The target is a YceI-like domain protein from Mycobacteriaceae, annotated as binding lipids or polyisoprenoids; the chain shown may be one domain of a longer protein. The binder is a nanobody, a single antibody domain that meets its target mainly through three loops, CDR1, CDR2 and CDR3. Both chains are numbered sequentially from the first residue shown, so the nanobody numbers do not follow an antibody scheme.

Target sequence: MSAVTTFLSSPEAVGVWSLDTEQSSIRFENGTMWGALKVRGAFTDFSGSGEIKDAKTVSGRIDIKAASIDTGLGTRDHDLRRSNFFDTDHYPDITIVVKSGEPAGGDAARLNADLTVKGITGPLPLKVDITPLGDGGVRLTTETTVTRKQFAVEGNFLGMVGNKTKLKASVVFRKV

Starting nanobody: EVQLVESGGGLVQAGGSLRLSCVASGITLGGNANAWYRQPPGNERDWVATIYGGKAYYADSVKGRFTVSRDNAKNTLYLQMNSLEPEDTATYYCWDSKSGIWGQGTLVTVSS

Backbone model:
């Protein structure tokens, strides 16, 4: 019996869930032109909610403040907020909306989500691993690759090349 | 009713060309991004090209060979595919960012 199947069959699953930002992280890494070097960063200001109405009806939303990007270099972080990259003055939020989800075997689920960056929405299919925390909370972890040009995120910045970014998220949800 | 309908797929020899069309009804294209994605047999759906704000963006694998465009009078998104390679074999899907909907796809097969 998988943890996902057990969770979704539980009467405790039904309801509204809130993201626990303090125990969550949304990180990314970007390769460089020639290989093993990586630029790593995080978004430090985000919130979210989800709802389970029954085992087949799952929805959710995460709002990420684009200006909260932190790569450890202030000059780089400033450049990433500019108009040719995230343009955070005009597009303060990066949004993930989960429209549906289904078990994917074991402790995993597949989520049908959309990602909005710079006002452009594209599909974001996710495979997430679900870990109950023993206190009623649930941790979702995922890694996925996002192609930045599909969201008109362009511009040369500080050693990051190519148009693919690995997103690494570990988010905790708690029932409200 | 909002609908995207792709057409123009088919069988073509390597080095050949095809032009795909995506006709929208129930919405007006161009209010946000419009895009082409493709799903090779047995693989995930991959991004191909986006048109937004009069600019076009391309996946590295198709840049220089494919051209995305939109005809507002016909409410139609196009993908001109030149110098086709067997690796371009896929079902091609139209995407409208504002409505969040897909077309049903059109199959392109490139033979060697």
């Amino acid at each position: 019996m998988s943890a996902v199947t057990t969770f979704l069959s539980s009467p405790e699953a039904v309801g509204v869930w809130s993201l626990d930002t303090e125990q969550s992280s949304i990180r990314f890494e970007n390769g460089t032109m020639w290989g093993a070097l990586k630029v790593r960063g995080a978004f430090t200001d985000f919130s979210g909610s989800g709802e389970i109405k029954d085992a087949k009806t799952v929805s959710g939303r995460i709002d990420i403040k684009a200006a909260s990007i932190d790569t450890g270099l202030g000059t780089r972080d400033h450049d990433l907020r500019r108009s040719n990259f995230f343009d955070t003055d005009h597009y303060p939020d990066i949004t993930i909306v989960v429209k549906s989800g289904e078990p994917a075997g074991g402790d995993a689920a597949r989520l049908n989500a959309d990602l909005t960056v710079k006002g452009i929405t594209g599909p974001l299919p996710l495979k997430v691993d679900i870990t109950p925390l023993g206190d009623g909370g649930v941790r979702l972890t995922t890694e996925t690759t996002v192609t930045r040009k599909q969201f008109a995120v362009e511009g040369n910045f500080l050693g990051m090349v190519g148009n693919k970014t690995k997103l690494k998220a570990s988010v905790v949800f708690r029932k409200v | 009713e909002v609908q995207l309908v792709e057409s123009g797929g088919g069988l073509v020899q390597a080095g050949g060309s095809l032009r795909l069309s995506c006709v929208a009804s129930g919405i007006t294209l161009g209010g946000n991004a419009n895009a082409w994605y493709r799903q090779p047999p047995g693989n995930e759906r991959d991004w191909v090209a986006t048109i937004y704000g009069g600019k076009a963006y391309y996946a590295d694998s198709v840049k220089g060979r494919f051209t995305v465009s939109r005809d507002n009078a016909k409410n139609t998104l196009y993908l001109q595919m030149n110098s086709l390679e067997p690796e371009d074999t896929a079902t091609y899907y139209c995407w409208d960012s504002k409505s969040g909907i897909w077309g049903q796809g059109t199959l392109v097969t490139v033979s060697s």

The site on the target combines a strand segment, Ile120 to Pro123, with the neighboring loop residue Gly119 and a second patch running from Thr147 through Lys149 and Gln150 to Ala152 and Glu154. It therefore offers greasy surface, exposed backbone and charge side by side.

In the starting model, binder Trp95 in CDR3 lies against target Thr121, Gly122 and Pro123, and its side chain hydrogen-bonds to the backbone of Thr121. Binder Ser97 also reaches that backbone, while Asn32 in CDR1 does the same at Gly119. Binder Ala33 and Tyr52 touch Ile120. On the second patch, Tyr57 meets Lys149, Ala152 and Glu154, and Lys55 forms a salt bridge with Glu154. The framework residues Tyr37, Trp47 and Trp102 add further contact. All structures here are computed models, and the binding outcomes are likewise computational estimates that nobody has measured.

The first variant carries two substitutions, alanine 56 to threonine in CDR2 and glycine 100 to serine in CDR3. Ala56 has no steady contact with the target, and Gly100 only grazes target Lys99. What this variant does to predicted binding, relative to the starting design, is improve it. Ser100 now hydrogen-bonds to target Asp114, whereas Thr56 still touches nothing steadily. The new hydroxyl probably helps, since glycine has no side chain to offer, but the pair was tested together. Both substitutions are carried forward in the best design so far.

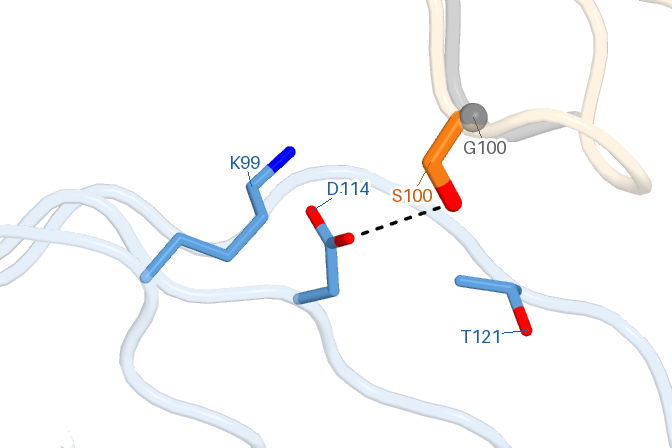
Glycine 100 to serine, with the old side chain in gray, the new one in orange and target residues Lys99, Asp114 and Thr121 in blue. Dashes in these pictures mark polar contacts in a single prediction; the description keeps to bonds found in a majority of the models.

The next variant changes CDR2 twice: threonine 50 to isoleucine and lysine 55 to tryptophan. Thr50 makes only slight contact with target Gln150, while Lys55 holds its salt bridge with Glu154. Provided both substitutions are present, the binder's hold on the target is predicted to loosen greatly. The model no longer places the variant reliably, so its new contacts cannot be read. Tryptophan carries no charge to pair with Glu154, which may contribute, though isoleucine 50 could share the blame. The best design so far stays as it was.

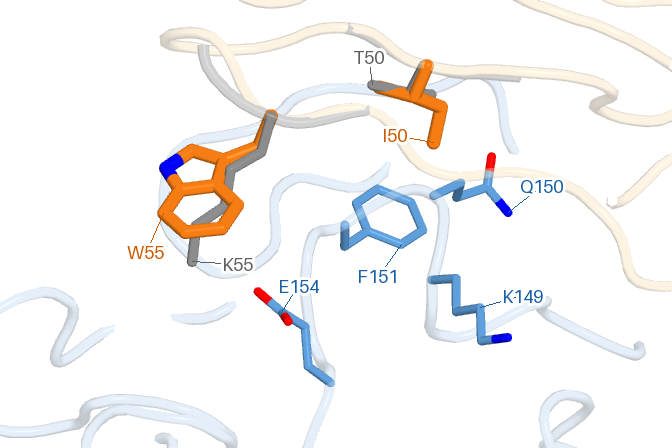
Threonine 50 to isoleucine and lysine 55 to tryptophan, laid onto the earlier design's pose, near target Lys149, Gln150, Phe151 and Glu154.

Now consider tyrosine 57 to phenylalanine with tyrosine 58 to phenylalanine. Tyr57 rests against target Ala152 and Glu154; Tyr58 makes slight contact with Lys149. Against the best design so far, the pair is predicted to leave the binder essentially unchanged. Phe57 keeps its neighbors and also touches Lys149, and Phe58 sits much as Tyr58 did. The likely lesson is that the aromatic rings matter more here than their hydroxyls. With no gain, the variant is not carried forward.

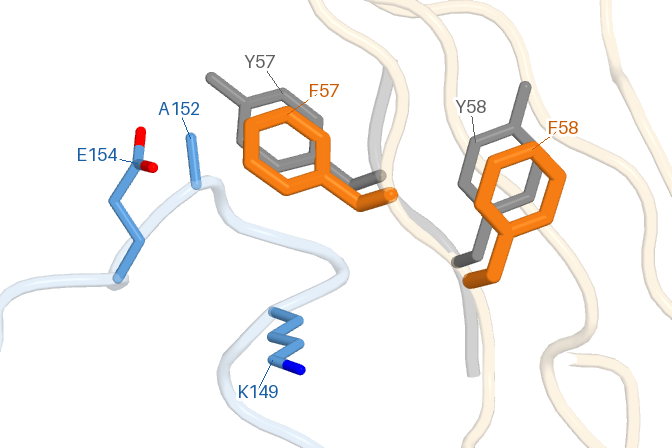
Tyrosines 57 and 58 to phenylalanine, with target Lys149, Ala152 and Glu154.

Another variant pairs tyrosine 57 to threonine with serine 97 to lysine. Tyr57 has the contacts just described, and the Ser97 side chain hydrogen-bonds to the backbone of target Thr121. In this variant, the binder's hold on the target is predicted to be far weaker. There is no dependable model of the new contacts. The pair removes a ring at 57 and puts a much longer side chain at 97; either change could plausibly hurt, and the result does not separate them. The best design so far is retained.

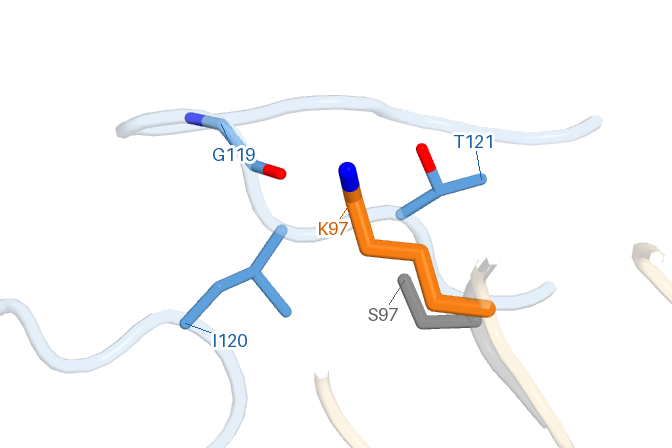
Serine 97 to lysine, laid onto the earlier design's pose, near target Gly119, Ile120 and Thr121.

The following variant combines tyrosine 52 to phenylalanine with tryptophan 95 to leucine. Tyr52 lies against target Ile120. Trp95 covers Thr121, Gly122 and Pro123 and hydrogen-bonds to the backbone of Thr121. With both substitutions introduced, the predicted affinity of the binder for the target falls steeply. Its placement on the target becomes uncertain. Leucine has neither the broad ring system nor the polar N–H of tryptophan, a probable handicap, but phenylalanine 52 changes alongside it. Neither substitution is kept.

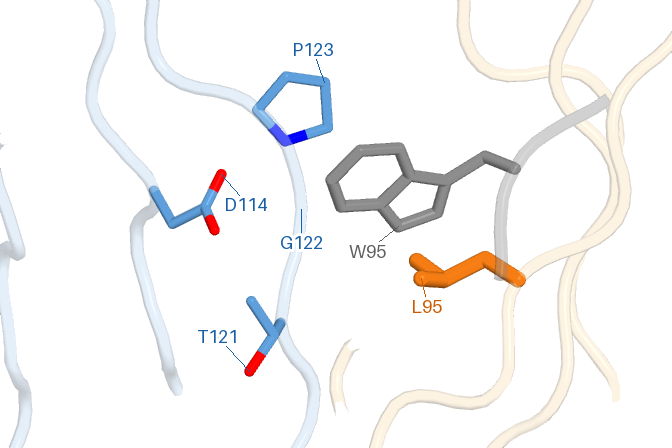
Tryptophan 95 to leucine, with target Asp114, Thr121, Gly122 and Pro123.

Two neighbors in CDR1 change next: asparagine 32 to leucine and alanine 33 to phenylalanine. The Asn32 side chain hydrogen-bonds to the backbone of target Gly119, and Ala33 sits against Ile120. What this variant does to predicted binding, relative to the best design so far, is reduce it severely. The new contacts cannot be trusted in the model. Leucine cannot replace asparagine's hydrogen bond, and phenylalanine may be too bulky where alanine fits; the two effects remain entangled. The earlier design stands.

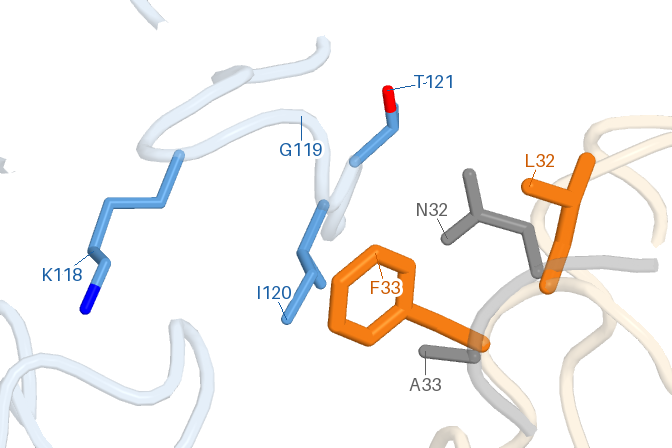
Asparagine 32 to leucine and alanine 33 to phenylalanine, laid onto the earlier design's pose, near target Lys118, Gly119, Ile120 and Thr121.

A CDR3 variant takes serine 97 to threonine and serine 100 to glutamate. Ser97 bonds to the backbone of target Thr121, and Ser100 to Asp114. Provided both substitutions are present, the binder's hold on the target is expected to loosen by a large margin. No reliable arrangement emerges for either new residue. Glutamate would bring negative charge and extra length close to negatively charged Asp114, a plausible source of trouble, although threonine 97 may also contribute. This pair is set aside.

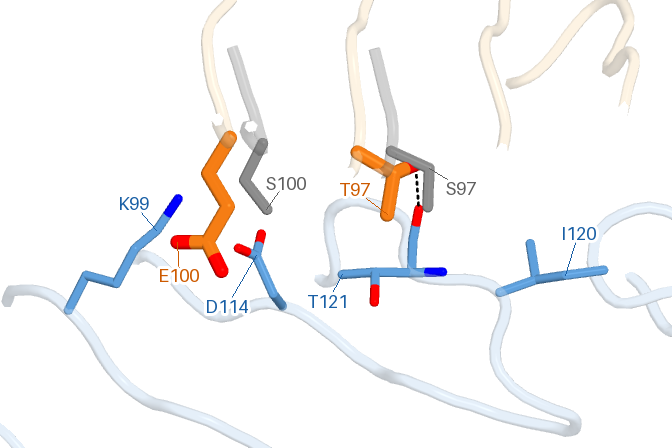
Serine 97 to threonine and serine 100 to glutamate, with target Lys99, Asp114, Ile120 and Thr121.

The next variant joins alanine 33 to leucine with serine 100 to tryptophan. Ala33 touches target Ile120, and Ser100 hydrogen-bonds to Asp114. Against the best design so far, the pair is predicted to leave a much poorer binder. Again the modelled interface is too uncertain to interpret contact by contact. Both replacements are larger than the residues they displace, so crowding is a reasonable suspicion at either position. The best design so far does not change.

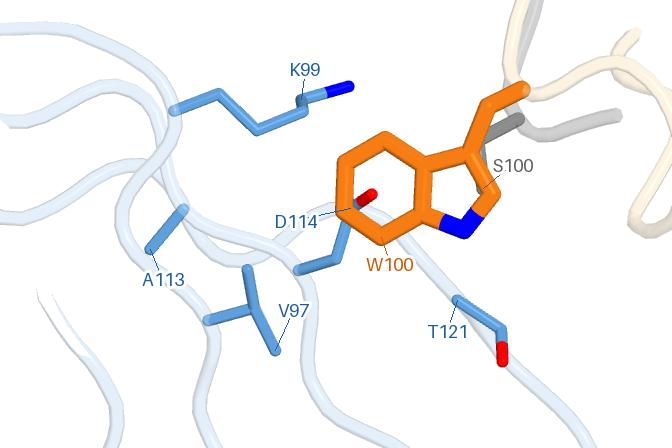
Serine 100 to tryptophan, laid onto the earlier design's pose, near target Val97, Lys99, Ala113, Asp114 and Thr121.

Turn now to leucine 29 to isoleucine in CDR1 and tyrosine 52 to arginine in CDR2. Leu29 has no steady target contact, whereas Tyr52 rests against Ile120. In this variant, the binder's hold on the target is predicted to be stronger. Arg52 keeps the contact with Ile120 and adds a side-chain hydrogen bond to the backbone of target Lys118; Ile29 remains without steady contact. Arginine's long, polar side chain plausibly serves both roles, but its partner prevents full credit. Both substitutions join the best design so far.

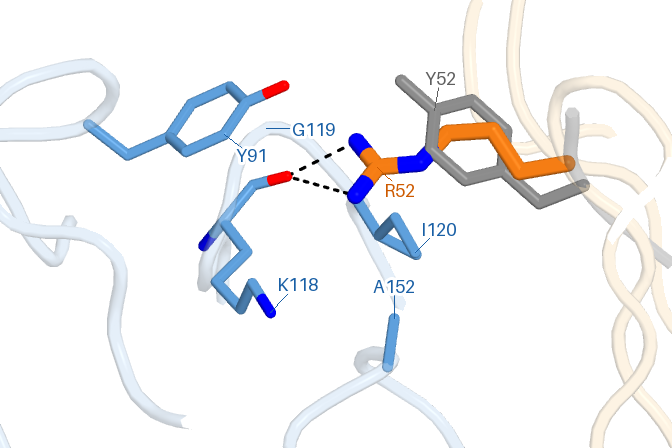
Tyrosine 52 to arginine, with target Tyr91, Lys118, Gly119, Ile120 and Ala152.

From this updated design, glycine 30 to serine is paired with lysine 98 to proline. Neither original residue has a steady contact with the target. With the substitutions introduced, the predicted affinity of the binder for the target falls. Neither new residue gains a steady contact, and Asn32 loses its hydrogen bond to the backbone of Gly119. Proline restricts the backbone, so a subtle change in CDR3 is possible, but the contacts do not establish the cause. The pair is dropped.

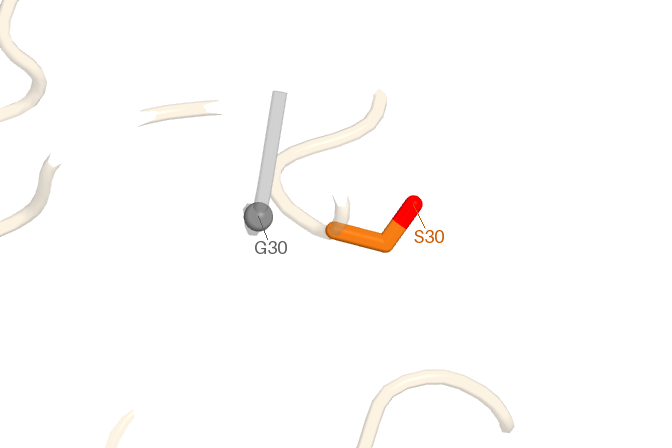
Glycine 30 to serine, at a position with no target residue close enough to be drawn.

The next pair is asparagine 34 to methionine and glycine 54 to aspartate, again at positions without steady target contact. What this variant does to predicted binding, relative to the best design so far, is essentially nothing. The new side chains also make no steady contact. The Asn32 bond to Gly119 disappears here too, yet without a clear penalty, so that loss alone does not account for the previous result. The best design so far is left alone.

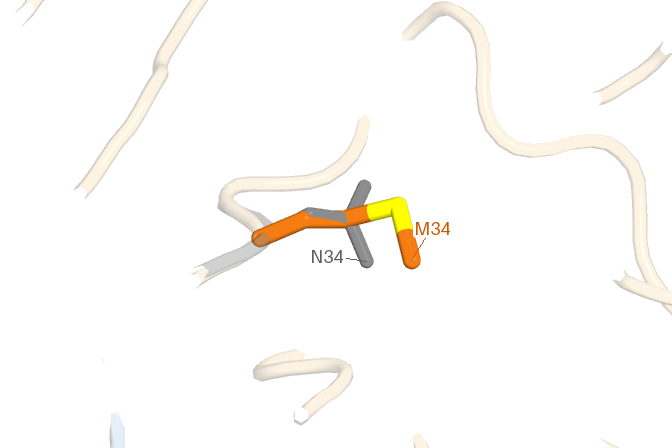
Asparagine 34 to methionine, at a position with no target residue close enough to be drawn.

Two CDR2 substitutions follow: threonine 50 to serine and arginine 52 to glycine. Thr50 now hydrogen-bonds to the backbone of target Gln150, while Arg52 bonds to the backbone of Lys118 and touches Ile120. Provided both substitutions are present, the binder's hold on the target is predicted to loosen drastically. Ser50 keeps only slight contact with Gln150, and Gly52 has no steady contact. The whole binder settles differently: Asp46 pairs with target Lys164, Tyr57 moves onto Ile120 and Ser100 bonds to Lys99, while Asn32 and Ala33 lose their partners. Glycine's missing side chain probably weakens the CDR2 anchor, though serine 50 is also involved. The variant is not adopted.

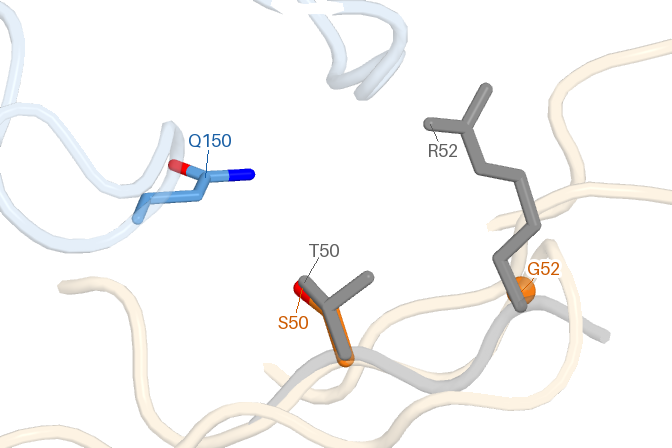
Threonine 50 to serine and arginine 52 to glycine, with the old binder laid onto the new pose, near target Gln150.

In CDR3, tryptophan 95 to glutamine is combined with serine 97 to threonine. Trp95 covers Thr121, Gly122 and Pro123 and bonds to the backbone of Thr121, which Ser97 also reaches. Against the best design so far, the pair is predicted to leave a poorer binder. Gln95 retains a hydrogen bond to that backbone but loses the broad contact. Thr97 touches Ile120 and bonds to Thr121 through its own backbone. Elsewhere, Ser100 loses Asp114, Tyr57 loses Glu154, and Arg52 crowds the like-charged Lys118. A polar group at 95 seems an incomplete substitute for an aromatic one. The best design so far remains in place.

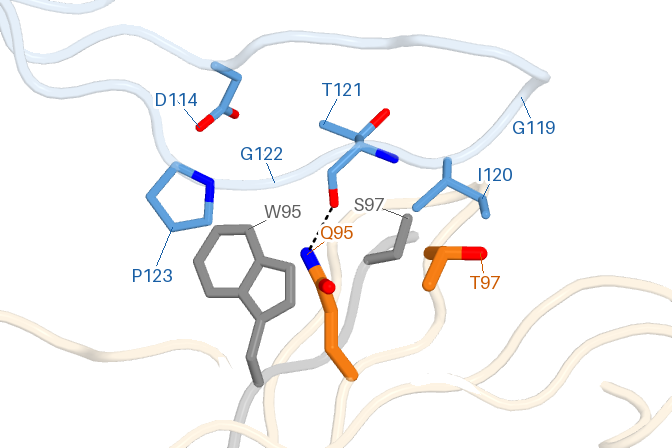
Tryptophan 95 to glutamine and serine 97 to threonine, with target Asp114, Gly119, Ile120, Thr121, Gly122 and Pro123.

Serine 97 to threonine appears again, this time with asparagine 32 to threonine. Asn32 bonds to the backbone of target Gly119, and Ser97 to that of Thr121. In this variant, the binder's hold on the target is predicted to be much weaker. Thr32 has no steady contact; Thr97 touches Thr121 without the former hydrogen bond, and Ser100 loses its bond to Asp114. Threonine's shorter, differently shaped side chain may not replace asparagine's reach, but the shared change at 97 prevents a clean assignment. Neither substitution is retained.

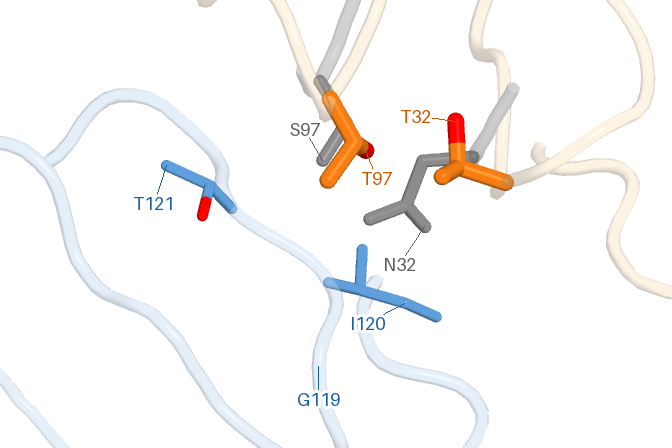
Asparagine 32 to threonine and serine 97 to threonine, with target Gly119, Ile120 and Thr121.

One more variant pairs tyrosine 58 to threonine with serine 97 to isoleucine. Tyr58 makes slight contact with target Lys149, and Ser97 bonds to the backbone of Thr121. With both substitutions introduced, the predicted affinity of the binder for the target drops sharply. The model offers no trustworthy view of the new contacts. Isoleucine is bulkier than serine and lacks its hydroxyl, a likely disadvantage, while the lost ring at 58 may add to it. The best design so far again stands.

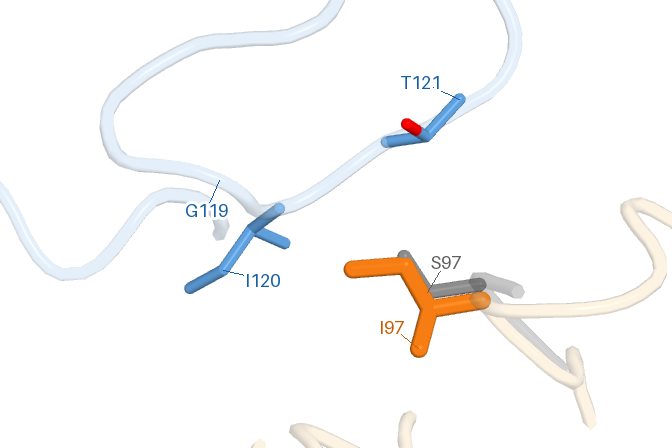
Serine 97 to isoleucine, with target Gly119, Ile120 and Thr121.

The overall best is therefore the design carrying isoleucine 29, arginine 52, threonine 56 and serine 100. It is predicted to bind far better than the starting nanobody.

Final nanobody: EVQLVESGGGLVQAGGSLRLSCVASGITIGGNANAWYRQPPGNERDWVATIRGGKTYYADSVKGRFTVSRDNAKNTLYLQMNSLEPEDTATYYCWDSKSSIWGQGTLVTVSS

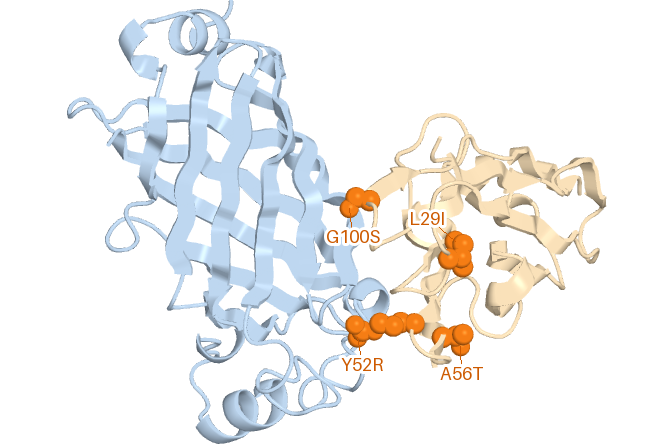
The whole final complex, target in pale blue and binder in pale orange, with the side chains that differ from the start shown as orange spheres.

What does this target want from a binder? The predictions favor a broad aromatic residue at binder 95, covering Thr121 to Pro123 while hydrogen-bonding to the strand's backbone. Leucine and glutamine both appear in weaker variants, though never alone. At 97 they favor small, polar serine: lysine, isoleucine and threonine all accompany losses, always with a partner change. Position 100 suits serine beside Asp114; glutamate and tryptophan are best avoided there, with the same caution.

Position 52 favors a long side chain that can touch Ile120 and reach the backbone of Lys118, as arginine does; glycine gives up both contacts. Small alanine at 33 is the safer choice against Ile120, since leucine and phenylalanine occur only in much weaker pairs. Asparagine at 32 can bond to Gly119, but the loss of that bond is not always costly.

On the second patch, an aromatic residue at 57 fits beside Lys149, Ala152 and Glu154, and phenylalanine serves about as well as tyrosine. Threonine at 50 can bond to the backbone of Gln150, and neither isoleucine nor serine does well there in combination. Negative charge near Lys149 also makes sense: in the final model, unchanged Asp60 forms a salt bridge with it. Tyr37, Trp47 and Trp102 add contact from the framework, but no variant tests them. Overall, the predictions favor keeping the aromatic anchors, matching polar groups to exposed backbone, and avoiding bulk where small residues already fit.